Q: What does a binder have to solve at a site that sets a greasy helical face beside an open strand edge, with charges scattered around both? The target is an OmpA-like domain-containing protein from unclassified Paenibacillus, and the binder is a 92-residue minibinder.
Target sequence: MDLDMALSWIVSHVFSEYPEAIRIEGHTGVDNTAMRALFAKSLFVLEAYHRKSWRQAGLLFDSVGYVVIRVDWENNQVTPIPRSIK
Starting binder sequence: NPFASAGRPVTLRITTPDGIEFTARVRSSAEGFDRIRAQIAGDPEALARFREIRARAERAESEDEYLAAFLLAILVLLDLMIRRERARRARQ

Structure prediction before any mutation:
């Protein structure tokens, strides 16, 4: 199974099998460009930047949080984060 | 497996409107697979699915194949967490 299909399948499985599920979050390292691209291809939106959130090889690295919401999955759309939040 | 060399945490979290969260935070590595197995060991069906998935990861010929198997293993854990919570609620 190719990687793009695996994540899309996981999202569809979760939202189809668990009607109460409204958000799926994925977190990965800021420099993990392959995983970040995968999230972006799968209707996920970048929602969070976590400064110095993990340790690797004696150094601290930043991570990011991507989220897909049920309404976007249902409508095959990407709703961006508002530019202004009251 | 050499494709797990990054060893960075991958977190998946599923949220419900009741404020319940189901979270799996594991490294994309053999240790991460071991941690998943330990958490599902009490459920024979989940363990059977995990074993097949881990076998795919062990014979992966690319990073993409390894990561795909790893994500599916995380799903086995999340599925079990959600099923256990639903069973708990049905008993109340």
């Amino acid at each position: 199974m190719d990687l793009d299909m695996a994540l899309s399948w996981i999202v569809s499985h979760v939202f189809s099998e668990y009607p109460e599920a409204i958000r799926i979050e994925g977190h990965t390292g800021v420099d993990n460009t392959a995983m970040r691209a995968l999230f972006a291809k799968s209707l996920f939106v970048l929602e969070a930047y976590h400064r110095k959130s993990w340790r690797q090889a004696g150094l601290l690295f930043d991570s990011v949080g991507y989220v897909v919401i049920r309404v976007d999955w249902e409508n095959n759309q990407v709703t961006p984060i508002p530019r202004s939040i009251k | 497996n050499p494709f797990a060399s990054a060893g960075r945490p991958v977190t998946l979290r599923i949220t419900t409107p009741d404020g319940i969260e189901f979270t799996a935070r594991v490294r994309s590595s053999a240790e991460g697979f071991d941690r998943i197995r330990a958490q599902i060991a009490g459920d024979p069906e989940a363990l059977a699915r995990f074993r097949e998935i881990r076998a795919r990861a062990e014979r992966a010929e690319s990073e993409d194949e390894y990561l795909a198997a790893f994500l599916l293993a995380i799903l086995v854990l999340l599925d079990l967490m959600i099923r256990r919570e639903r069973a708990r609620r049905a008993r109340q």

A: It has to satisfy two surfaces at once. The target's helices offer Leu7, Trp9, Ile10, Val14, Met35 and Leu38, which favor close nonpolar contact. Its strand from Ile22 to Gly29 offers backbone groups that favor hydrogen bonds. Charged residues such as Glu20, Glu25 and Lys41 reward an opposite charge and penalize a matching one. In the starting model, the binder's strand 1 pairs with the target strand, while its helix 3 lies along the greasy face. Everything here is computed, not measured: a structure prediction model supplies the poses, and its interface score, not an assay, decides how each mutant fares.

Q: Start on helix 3 of the binder. What does Ala68Asn do?

A: Ala68 makes only a small nonpolar contact with target Leu3. The modelled interaction gets stronger with asparagine, so Asn68 joins the working design. Its side chain hydrogen-bonds to the backbone of Leu3 and also touches Ala6. Nearby, binder Arg56 now meets Leu3, while Glu63 and Leu67 reach Ala34. The likely reason is that a polar side chain can use a backbone group that alanine cannot.

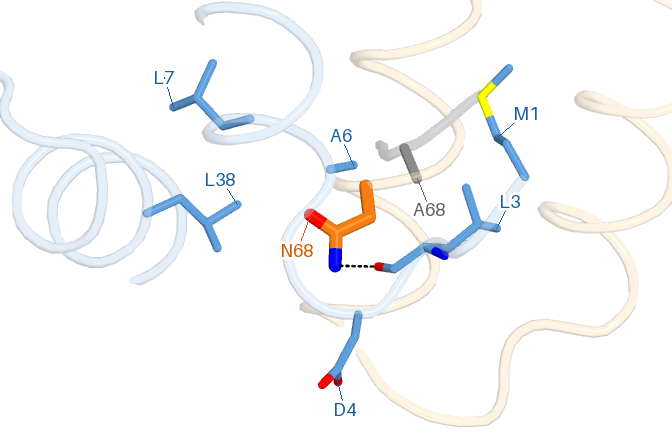
Close-up of Ala68Asn near target Leu3 and Ala6, with the old side chain gray, the new one orange and the target's residues blue. Throughout, dashed lines are the polar contacts of just the one model drawn; the text follows the consensus of the predictions, so the two can differ.

Q: Next, the double mutant Ile14Met/Leu72Asp, one substitution on strand 1 and one on helix 3?

A: Ile14 rests against target Val14, and Leu72 sits among Met1, Ala6, Trp9 and Ile10. This mutant comes out far behind in the prediction, and the model no longer places either new residue with confidence. A negative charge in the nonpolar setting around position 72 is a plausible cause, but the pair cannot show how much Met14 contributes.

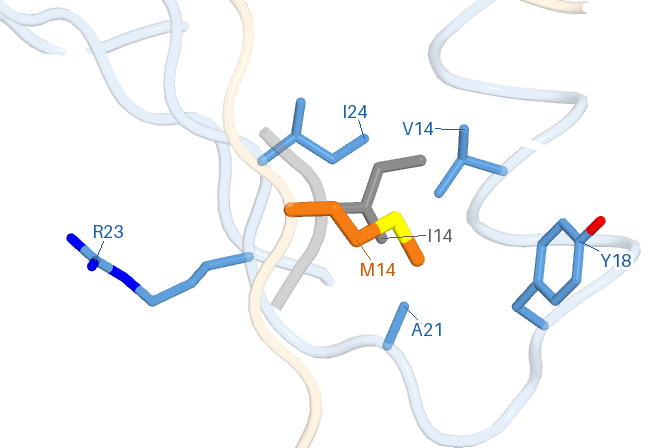
Close-up of Ile14Met near target Val14 and Ala21.

Q: And Ile14Arg/Arg25Lys, with both substitutions on the binder's strands?

A: Ile14 again starts against Val14, while Arg25 on strand 2 lies against target Trp54. The modelled interaction gets much weaker, and neither side chain has a trustworthy position. Arginine brings charge to a spot where isoleucine made a nonpolar contact, which may be the larger problem. The lysine change is not tested separately.

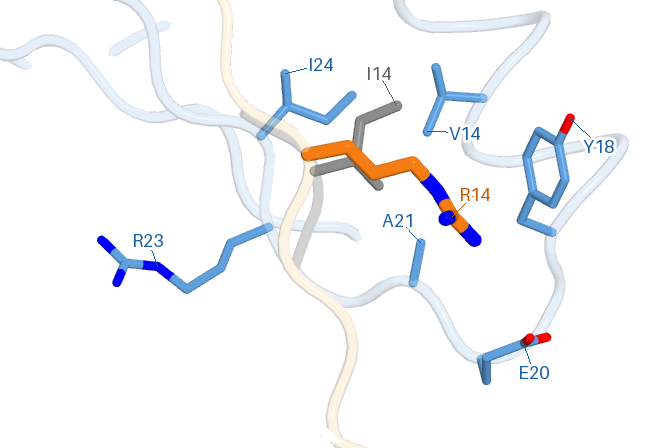
Close-up of Ile14Arg near target Val14 and Ala21.

Q: What about two tyrosines on helix 3, Leu71Tyr/Asp79Tyr?

A: Leu71 contacts target Leu7 and Met35. Asp79 hydrogen-bonds to His13 and Tyr18. With both replaced, the mutant falls far behind in the prediction, again without a reliable pose. Tyrosine is much bulkier than either original residue, so crowding is a reasonable inference, though the blame cannot be divided between the two positions.

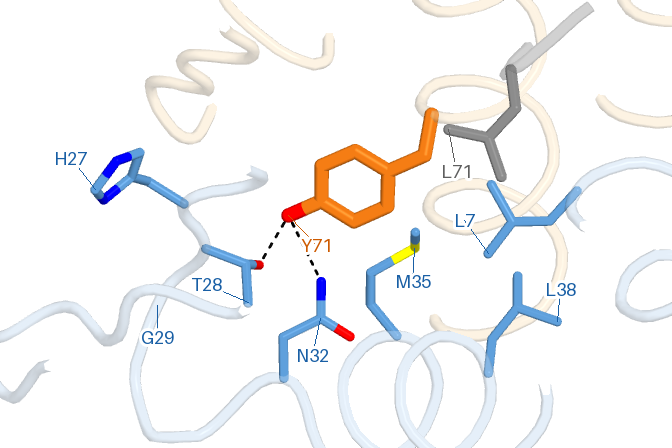
Close-up of Leu71Tyr near target Leu7 and Met35.

Q: Now Leu67Met/Arg89Glu, also on helix 3?

A: Leu67 nestles against target Ala34 and Leu38; Arg89 has no lasting contact with the target. The predicted interaction weakens, plainly but not drastically. Met67 touches Met35 instead, and contacts from binder Val10, Leu12 and Glu63 disappear. Methionine's longer, more flexible chain may fill this space less well than leucine, but the charge reversal at position 89 could also matter.

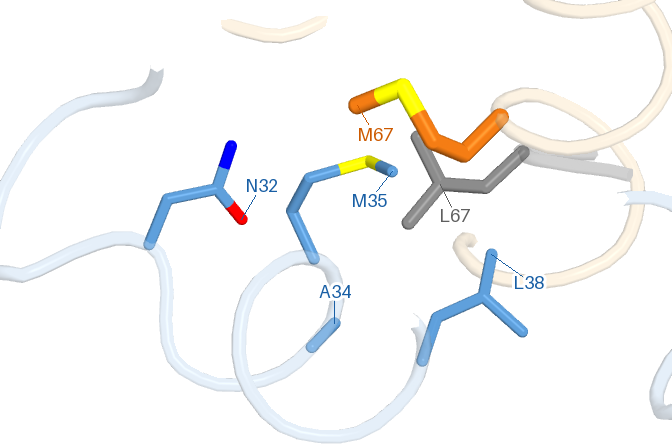
Close-up of Leu67Met near target Ala34, Met35 and Leu38.

Q: Does a larger nonpolar residue work at position 72, in Arg25Val/Leu72Phe?

A: The residues being replaced are the arginine against Trp54 and the leucine among Met1, Ala6, Trp9 and Ile10. The modelled interaction gets much weaker. Phe72 still touches the same four target residues, while Val25 has no steady contact. Binder Val10, Arg13 and Arg56 each lose a contact too. The contacts at position 72 don't explain the drop; phenylalanine's extra size may disturb the fit, but the loss at position 25 is mixed in.

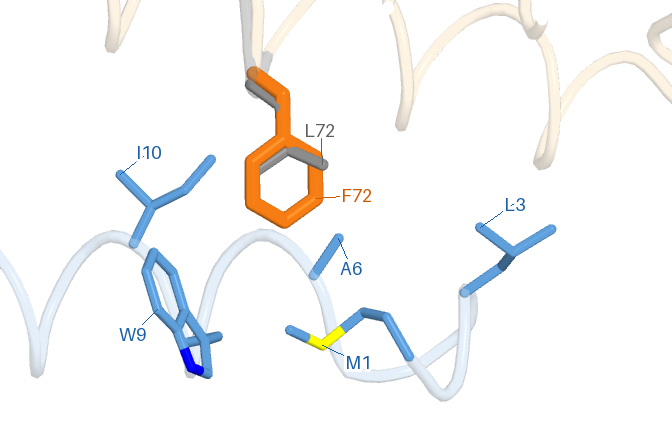
Close-up of Leu72Phe near target Met1, Ala6, Trp9 and Ile10.

Q: Then Leu67Lys/Arg86Ser?

A: Leu67 faces Ala34 and Leu38. Further along the helix, Arg86 hydrogen-bonds to the backbone of Glu17, touches Tyr18 and forms a salt bridge with Glu20. This mutant lands far behind in the prediction. Lys67 keeps both of leucine's neighbors, so the contact list alone doesn't account for the result, while Ser86 loses all of arginine's. A likely contributor is the lysine's charge in nonpolar surroundings, alongside the losses at position 86.

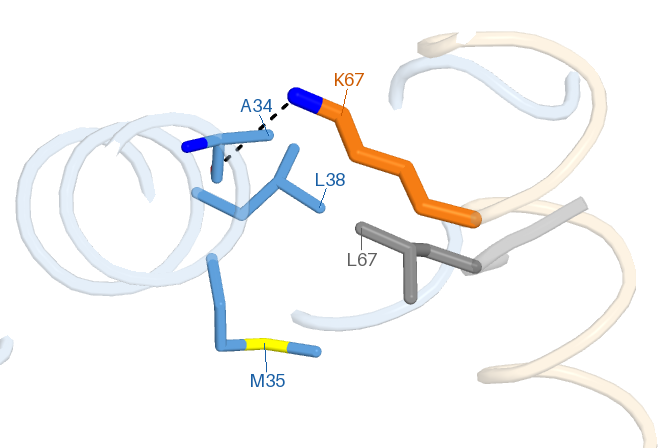
Close-up of Leu67Lys near target Ala34 and Leu38.

Q: What if position 72 loses its side chain altogether, in Leu72Gly/Arg86Tyr?

A: That removes leucine's contacts with Met1, Ala6, Trp9 and Ile10, and puts Arg86's contacts with Glu17, Tyr18 and Glu20 at stake. Yet the prediction shows no real change, and the working design stays as it is. Gly72 only grazes Ile10, and Tyr86 keeps Tyr18 alone. Binder Asp64 gains a salt bridge with target Lys41, which may offset some of the loss, though the contacts don't fully explain the tie.

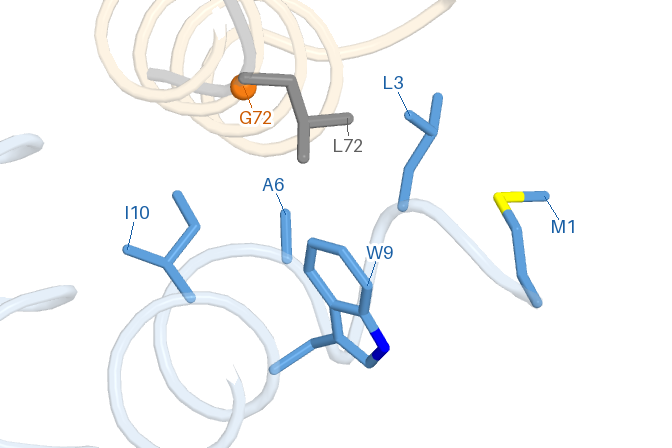
Close-up of Leu72Gly near target Met1, Ala6, Trp9 and Ile10.

Q: Leu67Phe comes by itself. What happens?

A: Leucine's contacts here are Ala34 and Leu38. The modelled interaction gets much weaker, and with one substitution the effect belongs to it. Phe67 meets Leu3 and Met35 instead, and binder Val10, Leu12 and Arg56 lose contacts. The larger aromatic ring probably doesn't fit the space that leucine occupies.

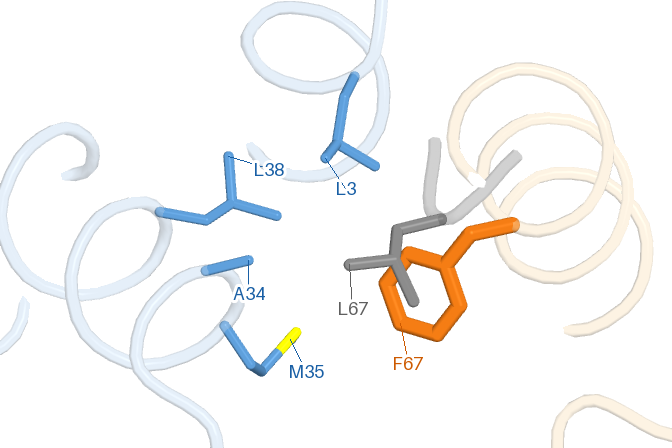
Close-up of Leu67Phe near target Leu3, Ala34, Met35 and Leu38.

Q: Can two arginines become nonpolar, as in Arg25Leu/Arg86Met?

A: Arg25 lies against Trp54; Arg86 has its hydrogen bond to Glu17, its contact with Tyr18 and its salt bridge with Glu20. The mutant stays level with the working design in the prediction. Leu25 scarcely reaches Trp54, and Met86 retains only Tyr18. New contacts from Asp64 to Lys41 and from Leu67 to Met35 may compensate.

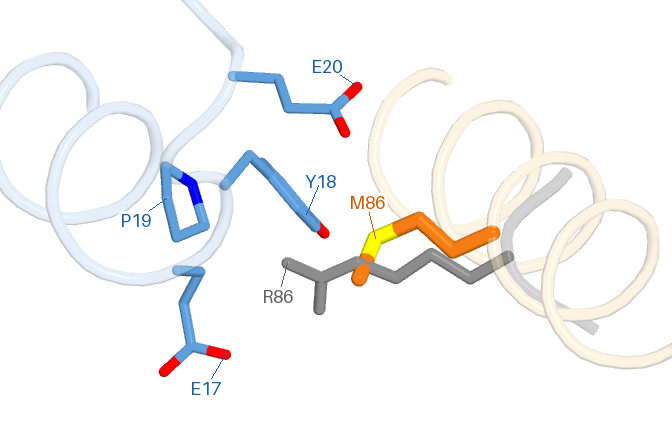
Close-up of Arg86Met near target Glu17, Tyr18 and Glu20.

Q: Next is Arg56Lys/Leu71Ala, on helices 2 and 3.

A: Arg56 touches Leu3, and Leu71 touches Leu7 and Met35. The predicted interaction is essentially unchanged. Lys56 keeps Leu3, and Ala71 keeps Leu7 but gives up Met35, which Leu67 now reaches. That neighboring contact may cover for the smaller side chain.

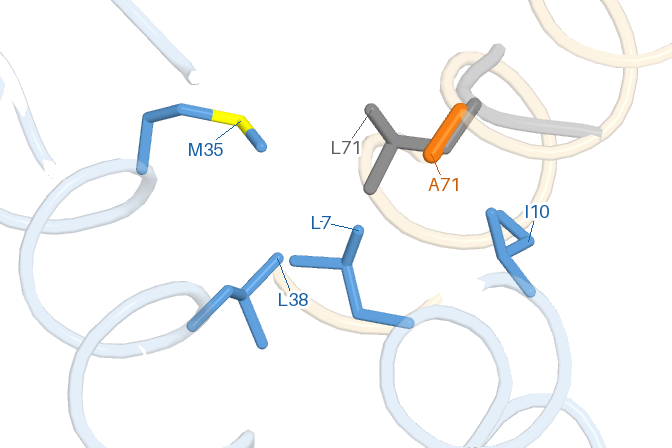
Close-up of Leu71Ala near target Leu7 and Met35.

Q: And Pro17Ser/Arg83Glu, pairing a loop residue with one on helix 3?

A: Pro17 touches target Ile22, whereas Arg83 has no steady contact. This mutant comes out ahead in the prediction, so Ser17 and Glu83 are both carried forward with Asn68. Ser17 forms a backbone-to-backbone hydrogen bond with Glu20, something proline's ring makes harder. Glu83 still lacks a steady contact, but Asp64 now pairs with Lys41, Leu67 reaches Met35 and Asn68 touches Asp4. The new backbone bond is a plausible reason, yet the two substitutions remain unseparated.

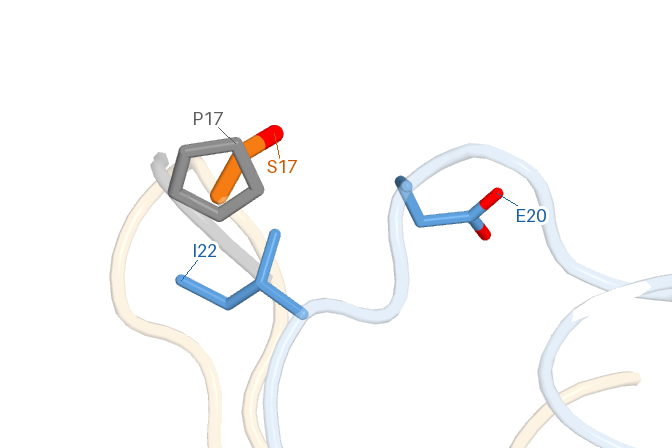
Close-up of Pro17Ser near target Glu20 and Ile22.

Q: On that updated design, what does Arg27Ala/Leu75Ala do?

A: Arg27 on strand 2 barely meets Gln56. Leu75 on helix 3 touches Trp9, Ile10 and His13. The modelled interaction holds steady, even though Ala75 keeps only Ile10 and Ala27 touches nothing lastingly. Arg25 and Asn68 pick up hydrogen bonds to the backbones of Arg55 and Ala6, respectively, which may balance the lost nonpolar contact.

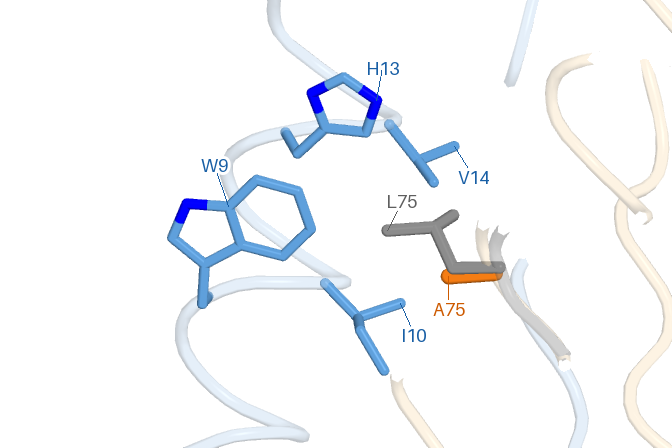
Close-up of Leu75Ala near target Trp9, Ile10 and His13.

Q: Thr15Asp/Asp64Phe adds an acid on strand 1 and removes one from helix 3. How does it fare?

A: Thr15 shares backbone hydrogen bonds with Ile22 and Arg23, while Asp64 touches Leu38 and pairs with Lys41. Again the prediction barely moves. Asp15 keeps the backbone bonds and adds a salt bridge with Arg23, but sits near the like charge of Glu25. Phe64 trades its salt bridge for contacts with Ala34, Ala37 and Leu38. Gains and losses seem to cancel.

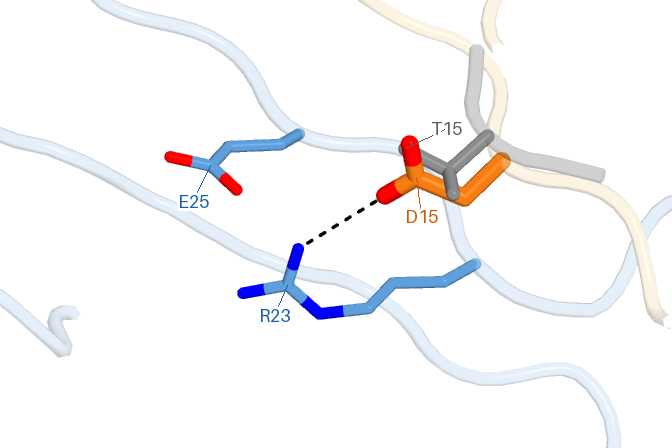
Close-up of Thr15Asp near target Arg23 and Glu25.

Q: What does Arg86Leu show on its own?

A: In the working design, Arg86 touches Tyr18 and forms a salt bridge with Glu20. Leucine brings no real change in predicted strength. Leu86 keeps Tyr18, and binder Arg89 forms a salt bridge with Glu20, which may make up for the missing charge.

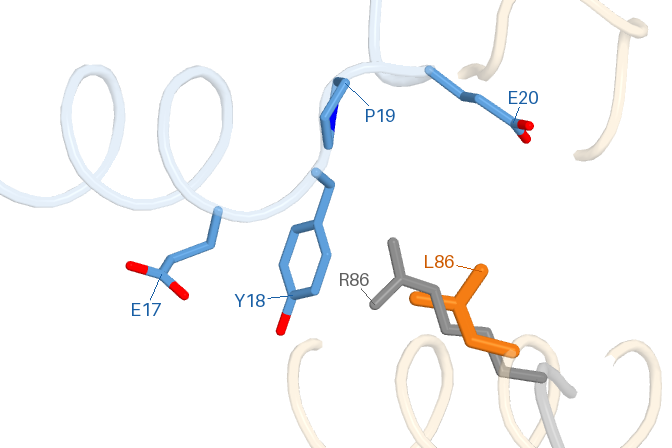
Close-up of Arg86Leu near target Tyr18 and Glu20.

Q: Leu71Ile is another single substitution, a subtle one.

A: Leu71 sits against Leu7 and Met35. The mutant matches the working design in the prediction. Ile71 keeps both contacts and adds Ile10, while binder Phe70 loses Met35. The two side chains are similar in size and equally nonpolar, so near-equivalence is unsurprising.

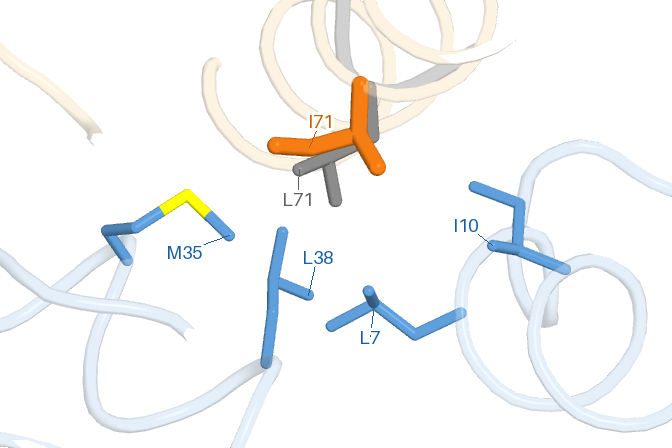
Close-up of Leu71Ile near target Leu7, Ile10 and Met35.

Q: Then Leu72Thr/Asp79Glu?

A: Leu72 contacts Met1, Ala6, Trp9 and Ile10; Asp79 hydrogen-bonds to His13 and Tyr18. The predicted interaction stays about where it was. Thr72 only brushes Ala6 and Ile10, but Glu79 preserves both hydrogen bonds, and Glu83 gains one to Tyr18. Keeping an acid at position 79 probably helps offset the thinner contact at 72.

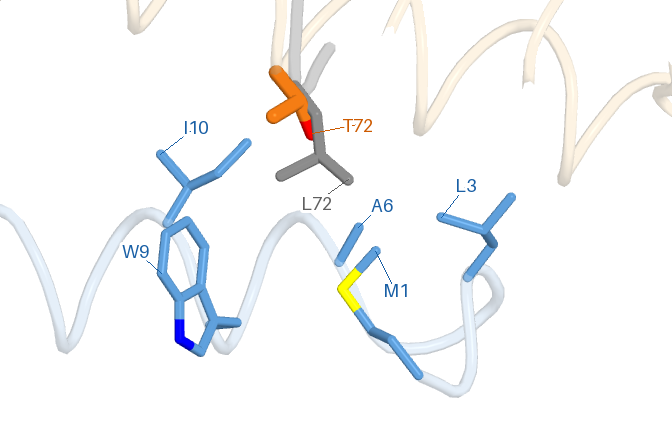
Close-up of Leu72Thr near target Ala6, Trp9 and Ile10.

Q: And Thr16Tyr/Arg27Ser, across the first two strands?

A: Thr16 touches Glu20, and Arg27 barely meets Gln56. Neither side pulls ahead in the prediction. Tyr16 reaches Tyr18, Glu20 and Ala21, whereas Ser27 has no steady contact. Elsewhere Asn68 loses Asp4 and Arg86 loses its salt bridge with Glu20, so the larger aromatic surface may be paid for by those losses.

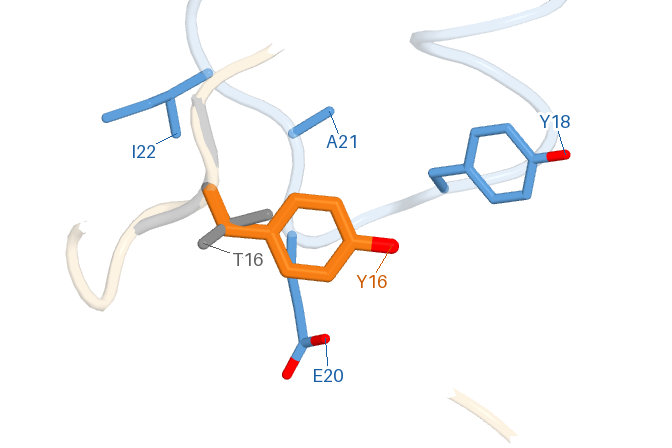
Close-up of Thr16Tyr near target Tyr18, Glu20 and Ala21.

Q: Which design stands at the end, and what does this target want from a binder?

A: The best design carries Ala68Asn, Pro17Ser and Arg83Glu, and its modelled interaction is much stronger than the starting design's.
Final binder sequence: NPFASAGRPVTLRITTSDGIEFTARVRSSAEGFDRIRAQIAGDPEALARFREIRARAERAESEDEYLNAFLLAILVLLDLMIERERARRARQ

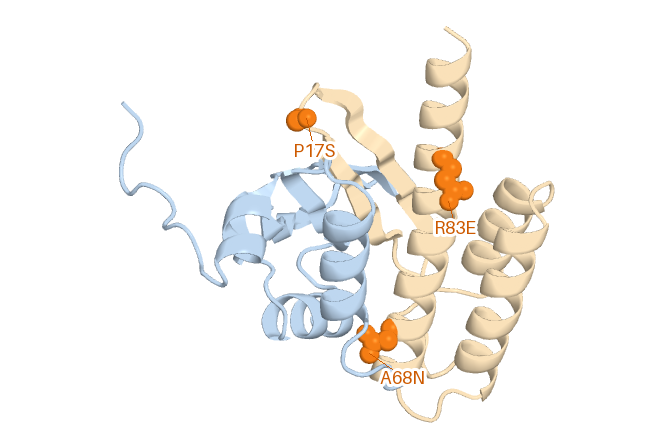
The whole final complex, with the target pale blue, the binder pale orange and the side chains that differ from the start shown as orange spheres.

Q: So which positions carry the interface, and what should each one be?

A: The predictions favor leucine at 67, against Ala34, Met35 and Leu38. Phenylalanine alone costs a great deal there, and the mutants with methionine or lysine also fall behind, though each has a partner substitution. Asn68 is the clearest gain, adding a side-chain hydrogen bond to the target's backbone at Leu3.

Strand 1 supplies backbone pairing with the target strand, and Ser17 may extend it to Glu20, with credit shared with Glu83. Isoleucine is the safer choice at 14, since both mutants that replace it fail badly in the model, always in company.

Other positions are more forgiving. Position 71 accepts isoleucine, and alanine in a pair, but the pair with tyrosine does poorly. Position 72 tolerates glycine or threonine in pairs; aspartate and phenylalanine appear only in mutants that drop sharply. An acid at 79 keeps the hydrogen bonds to His13 and Tyr18. At 86, a side chain that can touch Tyr18 seems enough, as leucine alone shows.

What to avoid, then, is bulk or charge forced against the greasy helical face, while remembering that the paired results leave some of the blame unassigned.